The target is a DUF4440 domain-containing protein from Actinomycetes.

Target sequence: MSTDILSTVLDTWKAAVDAHEPERVAELFTEDAIFQGLHPYSVGRAGVAAYYDAQPRGMTADYRIVETRRLAEDVVLGYAGVEFAFTDRPTLPVHLSVVARRTGDRWLIAHYQVSRL

Starting nanobody binder, numbered sequentially along the chain: QVQLQESGGGLVQAGGSLRLSCAASGSISSGDSMGWYRQAPGKQREFVAISYGSSTLLAGSVKGRFTISRDNAKNTVYLQMNSLEPEDTAVYYCNVLAGRGAYWGQGTQVTVSA

All structures and binding outcomes here are predictions from modelled interfaces, not measurements.

## Candidate 1: S29R

The S29R variant's affinity is predicted to fall below that of the starting design, which remains the reference. In the binder's CDR1, Ser29 hydrogen-bonds to Asp105 in a target loop. Arginine replaces this bond with a salt bridge, and binder Arg100 gains contact with target Glu73. These apparently favorable contacts do not explain the decline.

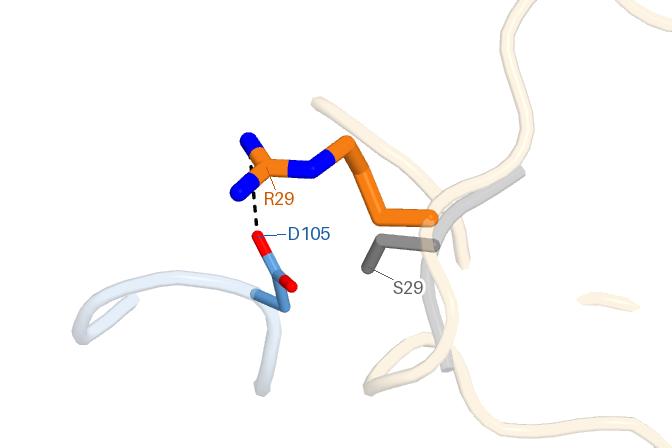
S29R beside target Asp105, with the old side chain in gray, the new one in orange and target residues in blue. Dashes in these pictures mark polar contacts in a single prediction; only those that persist from model to model count as bonds in the text.

## Candidate 2: S55V

In the S55V variant, predicted recognition of the target is far poorer, and the swap is dropped. Ser55 in CDR2 rests against the target's helical Arg24 and hydrogen-bonds to Glu27. With valine, the binder cannot be placed reliably on the target. A nonpolar side chain that branches next to the backbone may fit badly beside these charged residues.

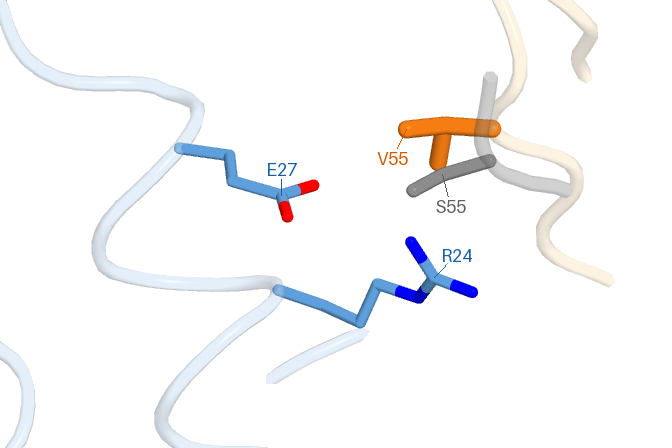
S55V with target Arg24 and Glu27.

## Candidate 3: G99D

G99D is computed to be neutral for binding and is not retained. Gly99 in CDR3 only grazes the target's strand residues Arg102 and Trp107. Aspartate lies against Arg102 but forms no salt bridge, which may be why the complementary charge brings no benefit.

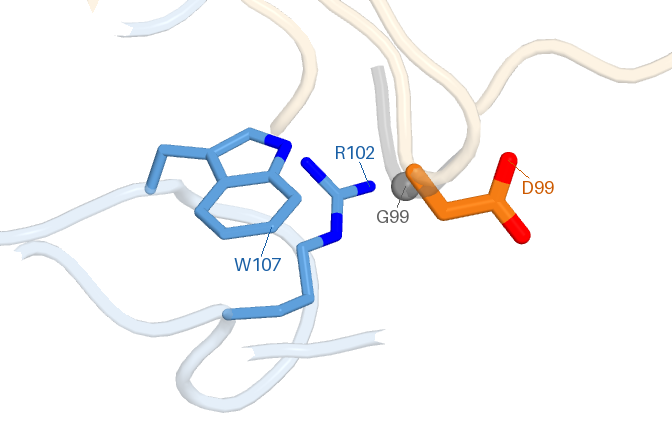
G99D with target Arg102 and Trp107.

## Candidate 4: I50S+L57M+A102R

Introducing I50S+L57M+A102R is expected to lower binding sharply, so the reference stands. In CDR2, Ile50 contacts target Thr12, while Leu57 spans Thr12, Ala15, Ala16 and Arg24. Ala102 in CDR3 sits against target Asp4. The variant has no dependable bound model. Lost nonpolar contact at position 50 or crowding at 102 could contribute, but no single swap can be blamed.

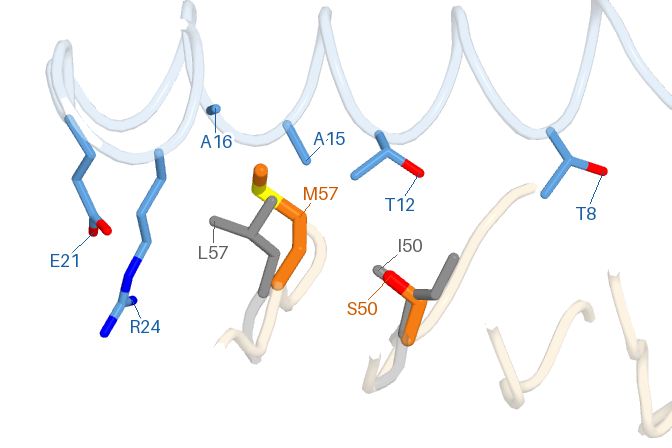
L57M and I50S laid onto the earlier design's pose, near target Thr12, Ala15, Ala16 and Arg24.

## Candidate 5: L97I

The L97I variant's predicted affinity sinks far below the reference, and leucine stays. Both side chains at this CDR3 position meet target Ile5, Thr8 and Trp107, but the surroundings change. Binder Tyr52 loses its hydrogen bond to the Arg24 backbone, Leu57 leaves Ala15, and Asp32 approaches the like-charged target Asp105. New contacts arise from Tyr52 to target Arg106 and from Arg100 to Glu73. Moving the side-chain branch seems to shift the whole binder, suggesting that this largely hydrophobic patch is selective for shape.

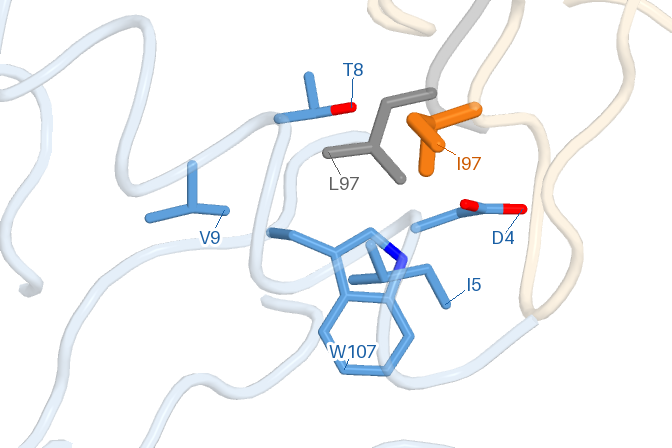
L97I with target Ile5, Thr8 and Trp107.

## Candidate 6: A102S

With A102S, modelled recognition is much poorer, and the reference is unchanged. Binder Ala102 contacts Asp4 on a target helix. Serine keeps that contact and reaches Ile5, while binder Asn95 gains a hydrogen bond to Thr8. The added contacts do not account for the loss, although an unpaired hydroxyl could be costly in a spot suited to a small nonpolar group.

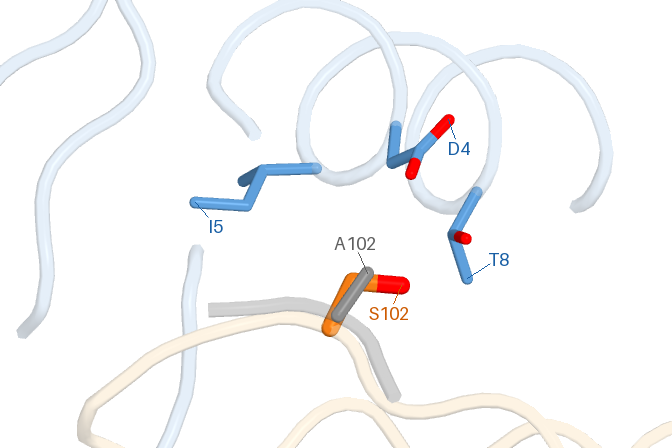
A102S with target Asp4, Ile5 and Thr8.

## Candidate 7: S55Y

The predicted verdict on S55Y is neutral, and serine is kept. Tyrosine gives up the hydrogen bond to target Glu27 but lies against both Arg24 and Glu27, and binder Tyr52 also reaches Glu27. Neither the serine bond nor a small size is therefore essential, so valine's drawback more likely lies in its shape or lack of polarity.

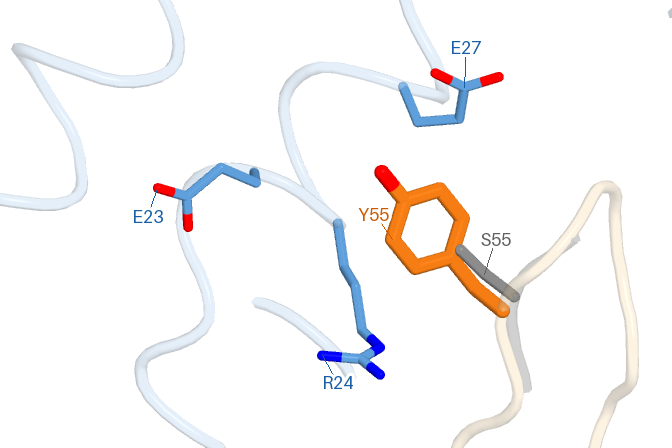
S55Y with target Glu23, Arg24 and Glu27.

## Candidate 8: L57I

Introducing L57I is predicted to raise binding, and this variant becomes the reference. Leucine reaches target Thr12, Ala15, Ala16 and Arg24, whereas isoleucine contacts only the alanines. It may fit the shallow, nonpolar helix surface more comfortably, though the smaller footprint does not itself explain the gain.

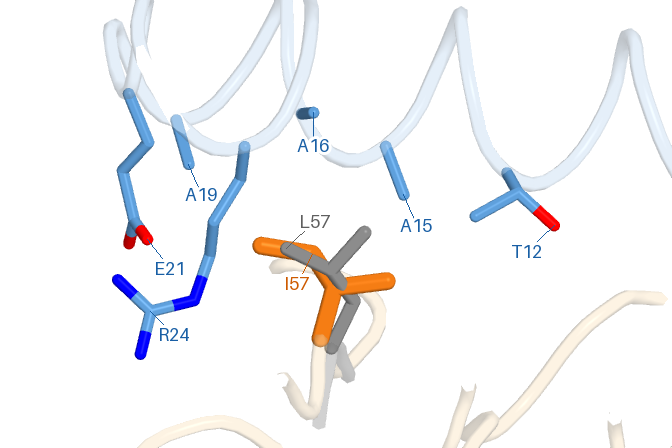
L57I with target Thr12, Ala15, Ala16 and Arg24.

## Candidate 9: S55D

The S55D variant's affinity is computed to drop far below the reference, so the swap is discarded. Serine's contacts with target Arg24 and Glu27 give way to an interface that cannot be modelled with confidence. Aspartate might pair with Arg24, but it replaces a hydrogen-bond donor with a negative charge beside Glu27, and repulsion plausibly dominates.

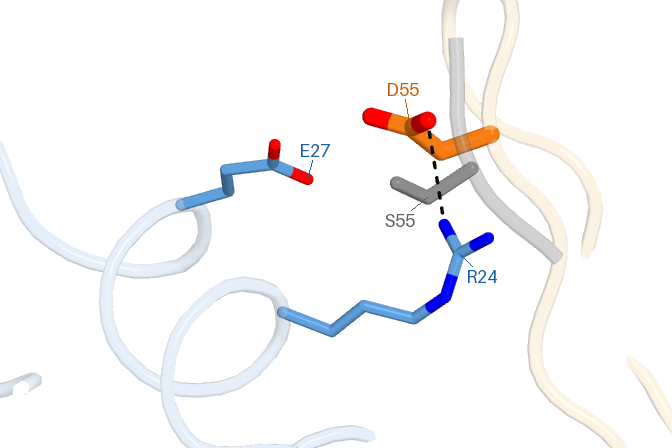
S55D with target Arg24 and Glu27.

## Candidate 10: S29Y

In the S29Y variant, predicted recognition is intact but no better, and the reference holds. Tyrosine stays against target Asp105 without serine's hydrogen bond, while binder Tyr52 and the Ser54 backbone engage Glu27. The serine bond thus appears replaceable, and bulk alone is unlikely to explain the earlier arginine result.

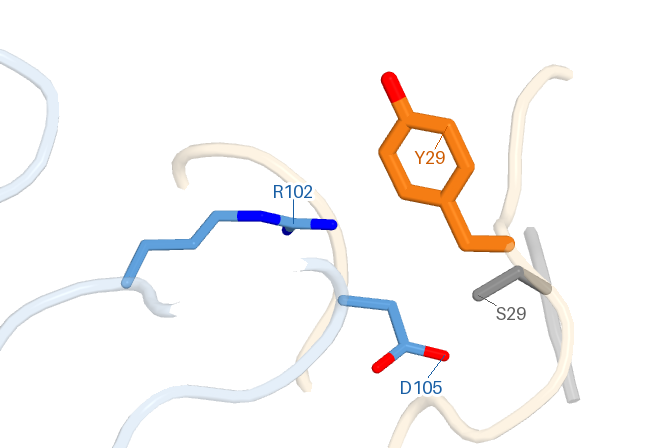
S29Y with target Arg102 and Asp105.

## Candidate 11: Y52S+G99L+G101A

Y52S+G99L+G101A is modelled as neutral for binding and is not carried forward. In CDR2, Tyr52 contacts target Thr12 and Leu28 and bonds to the Arg24 backbone; serine instead bonds to Arg106. In the current reference, the Gly99 backbone bonds to target Arg102 and Trp107, whereas Leu99 bonds through its backbone to Arg70 and lies against Glu73, Asp74 and Arg102. Position 101 remains marginal to the interface.

Binder Asp32 also gains a salt bridge to Arg102, and Phe47 and Ile57 reach Thr12. Gains and losses may cancel, but the swaps cannot be judged separately.

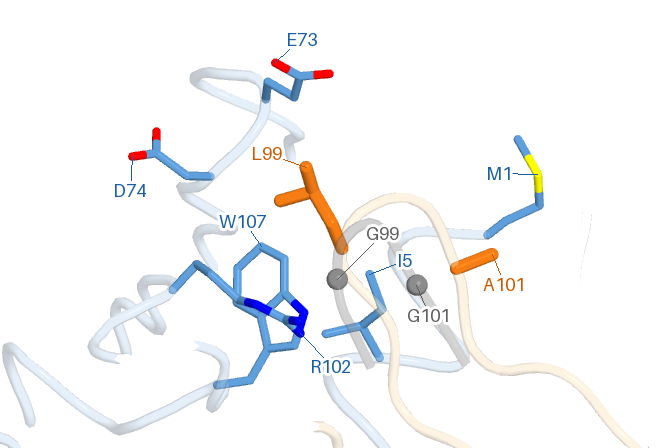
G99L and G101A with target Ile5, Glu73, Asp74, Arg102 and Trp107.

## Candidate 12: D32N

Introducing D32N is expected to strengthen binding, and it joins L57I in the reference. Asp32 in CDR1 makes only glancing contact with target Asp105. Asparagine hydrogen-bonds to that residue's backbone, and binder Ser54 gains backbone and side-chain bonds to Glu27. The amide probably helps by removing a negative charge near an acidic loop while supplying a donor of similar size.

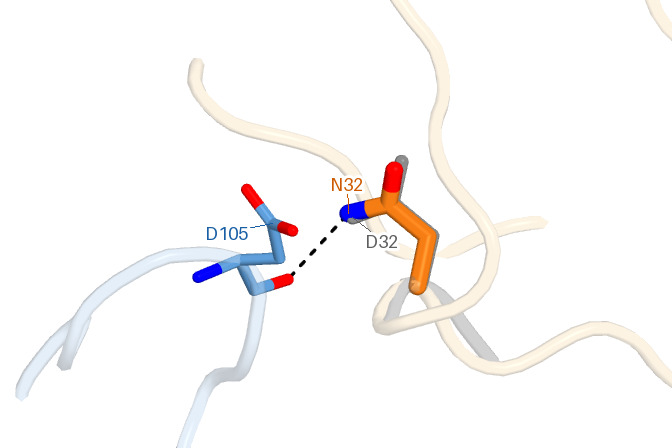
D32N with target Asp105.

## Candidate 13: A98W

The A98W variant's predicted affinity stays level with the reference, which keeps alanine. Neither residue at this CDR3 position makes lasting contact with the target. The large ring is presumably tolerated because it lies outside the interface.

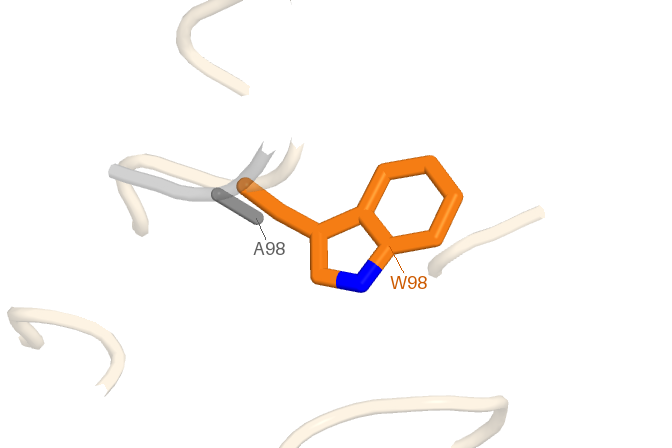
A98W, with no target residue close enough to be drawn.

## Candidate 14: G31N

With G31N, computed recognition is essentially unchanged, and the swap is left out. Glycine and asparagine at this CDR1 position both merely brush target Asp105 and Arg106. Unlike the neighboring Asn32, this amide finds no hydrogen-bond partner on the target.

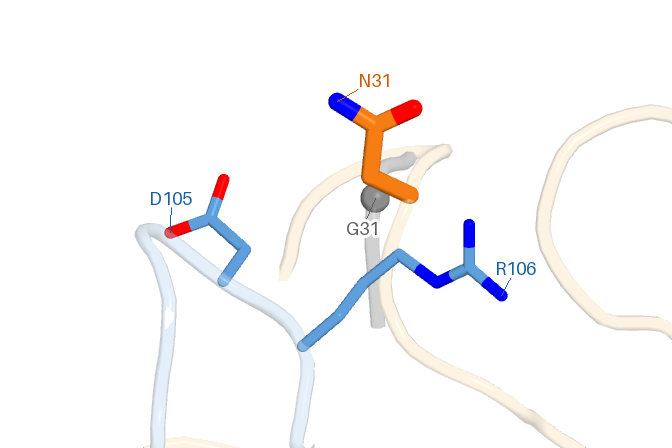
G31N with target Asp105 and Arg106.

## Candidate 15: L58E+A98W+R100Y

L58E+A98W+R100Y is predicted to stabilize binding, and all three swaps enter the reference. Position 58 in CDR2 only skims target Ala15 before and after, and position 98 stays clear of the target. The main change is in CDR3, where Arg100 has only faint contact with Ile5 and Arg70. Tyr100 lies against target Glu73, Asp74 and Arg102, hydrogen-bonds to Arg102, and bonds through its backbone to Arg70. Binder Asn32 also settles against Asp105.

A neutral ring with a hydroxyl plausibly suits this patch of mixed charges. Since A98W alone makes no difference, R100Y is the likeliest contributor, but it is not isolated from the other swaps.

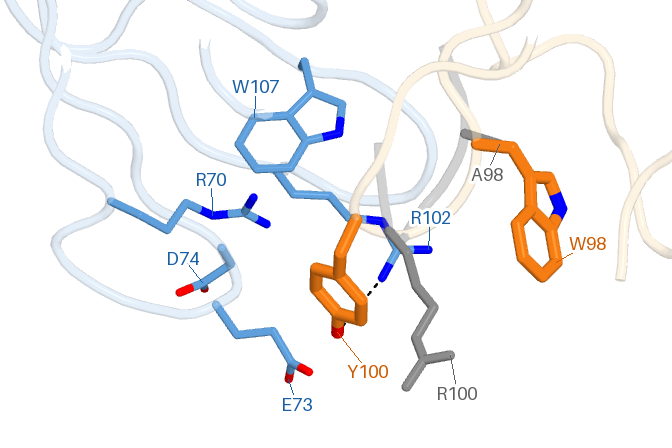
R100Y and A98W with target Arg70, Glu73, Asp74, Arg102 and Trp107.

## Candidate 16: G101D

Introducing G101D is predicted to leave binding intact, and the reference keeps glycine. Both residues sit at the fringe of target Met1 and Ile5. The added charge probably remains in solvent, with little effect on the interface.

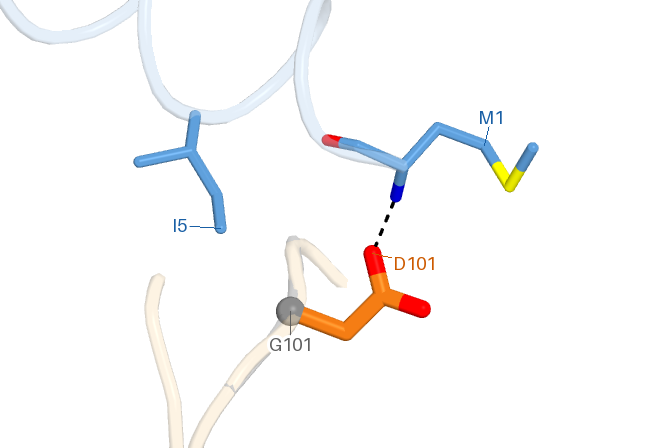
G101D with target Met1 and Ile5.

## Candidate 17: S29G+I57M+Y100F

The S29G+I57M+Y100F variant's modelled affinity falls below the reference, and none of the swaps is kept. Gly29 loses the hydrogen bond to target Asp105. Met57 retains Ala15 and Ala16 and adds Arg24. Phe100 preserves the ring contacts and the backbone bond to Arg70, but lacks the hydroxyl to bond with target Arg102.

Binder Ser54 also loses its bonds to Glu27, while Lys63 gains a salt bridge to Glu21 and Trp104 moves against Asp4. The lost hydrogen bonds may outweigh these gains, though the cost cannot be assigned to one swap.

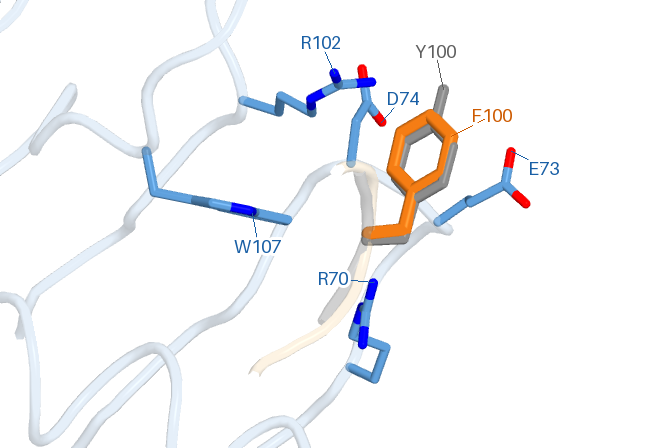
Y100F with target Arg70, Glu73, Asp74 and Arg102.

## Candidate 18: G53S+S54A+S55P

In the G53S+S54A+S55P variant, predicted recognition is far poorer, and the reference stands. Position 53 remains peripheral, but Ala54 and Pro55 lose the hydrogen bonds that the serines make to target Glu27, and position 55 leaves Arg24. Binder Tyr52 loses its bond to the Arg24 backbone and Ile57 leaves Ala16, while Tyr52 reaches Arg106 and Lys63 pairs with Glu21. Removing donors while constraining the backbone probably reshapes CDR2, although the individual effects are unresolved.

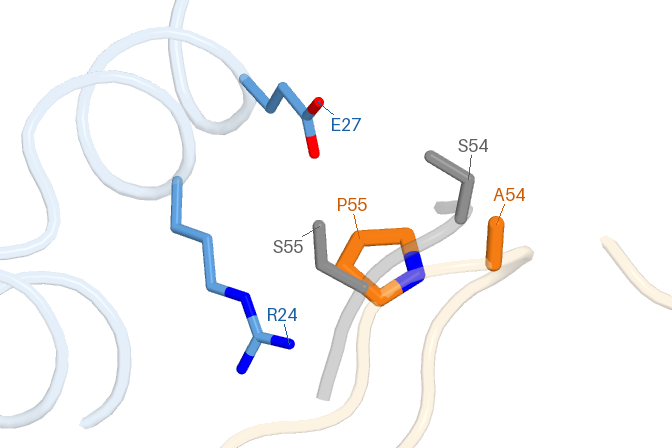
S55P and S54A with target Arg24 and Glu27.

## Candidate 19: I50Y

The computed effect of I50Y on binding is neutral, and isoleucine is retained. Tyrosine exchanges contact with target Thr12 for Thr8, while binder Phe47 reaches Thr12 and Ile57 reaches Glu21. Hydrogen bonds are lost from binder Asn95 to Thr8, Gly99 to Arg102 and Trp104 to Asp4. The new packing may just offset these losses.

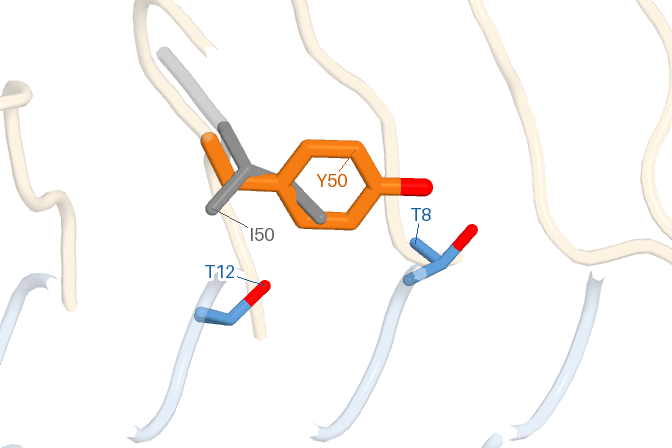
I50Y with target Thr8 and Thr12.

## Resulting design and target preferences

The best design overall is candidate 15, which carries D32N+L57I+L58E+A98W+R100Y. It has a confidently modelled interface and is predicted to bind far better than the starting design.

Final sequence: QVQLQESGGGLVQAGGSLRLSCAASGSISSGNSMGWYRQAPGKQREFVAISYGSSTIEAGSVKGRFTISRDNAKNTVYLQMNSLEPEDTAVYYCNVLWGYGAYWGQGTQVTVSA

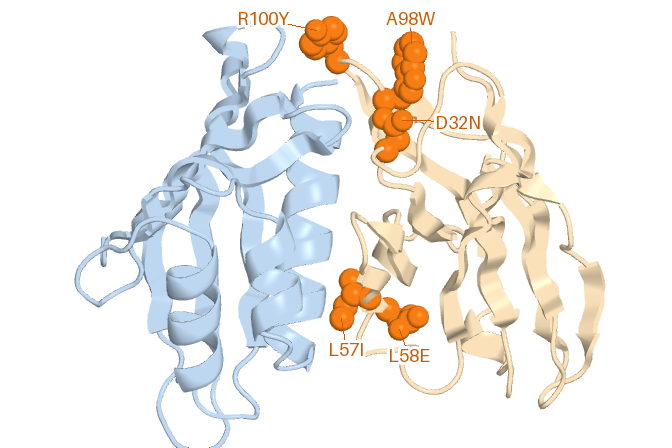
The final complex, with the target in pale blue, the binder in pale orange and side chains that differ from the start as orange spheres.

Along the target helix from Asp4 to Ala16, the predictions favor nonpolar side chains of particular shapes: binder Leu97 against Ile5, Thr8 and the nearby Trp107, Ala102 against Asp4, and Ile57 over Ala15 and Ala16. Binder Ile50 covers Thr12, with tyrosine tolerated in its place. Framework Tyr37 and Trp104 hydrogen-bond to target Asp11 and Asp4, Phe47 rests on Asp11 and Ala15, and CDR3 Asn95 bonds to Thr8, although these four are never varied.

At the charged patches, the predictions favor neutral hydrogen-bond donors. Binder Asn32 suits the Asp105 loop, alongside serine or tyrosine at position 29. Ser54 and Ser55 engage target Glu27, supported by Tyr52, and tyrosine is also accepted at 55. Tyr100 appears to suit the surface formed by target Arg70, Glu73, Asp74 and Arg102, though its benefit is seen only in combination. Binder positions 31, 98 and 101 contribute little and accept the swaps tried.

The predictions argue against valine or aspartate at binder position 55, isoleucine at 97, serine at 102, arginine at 29, an acid at 32, and replacing the CDR2 serines together with residues that cannot donate side-chain hydrogen bonds. Close fit and uncharged polar groups appear to matter more to this target than added contacts or salt bridges.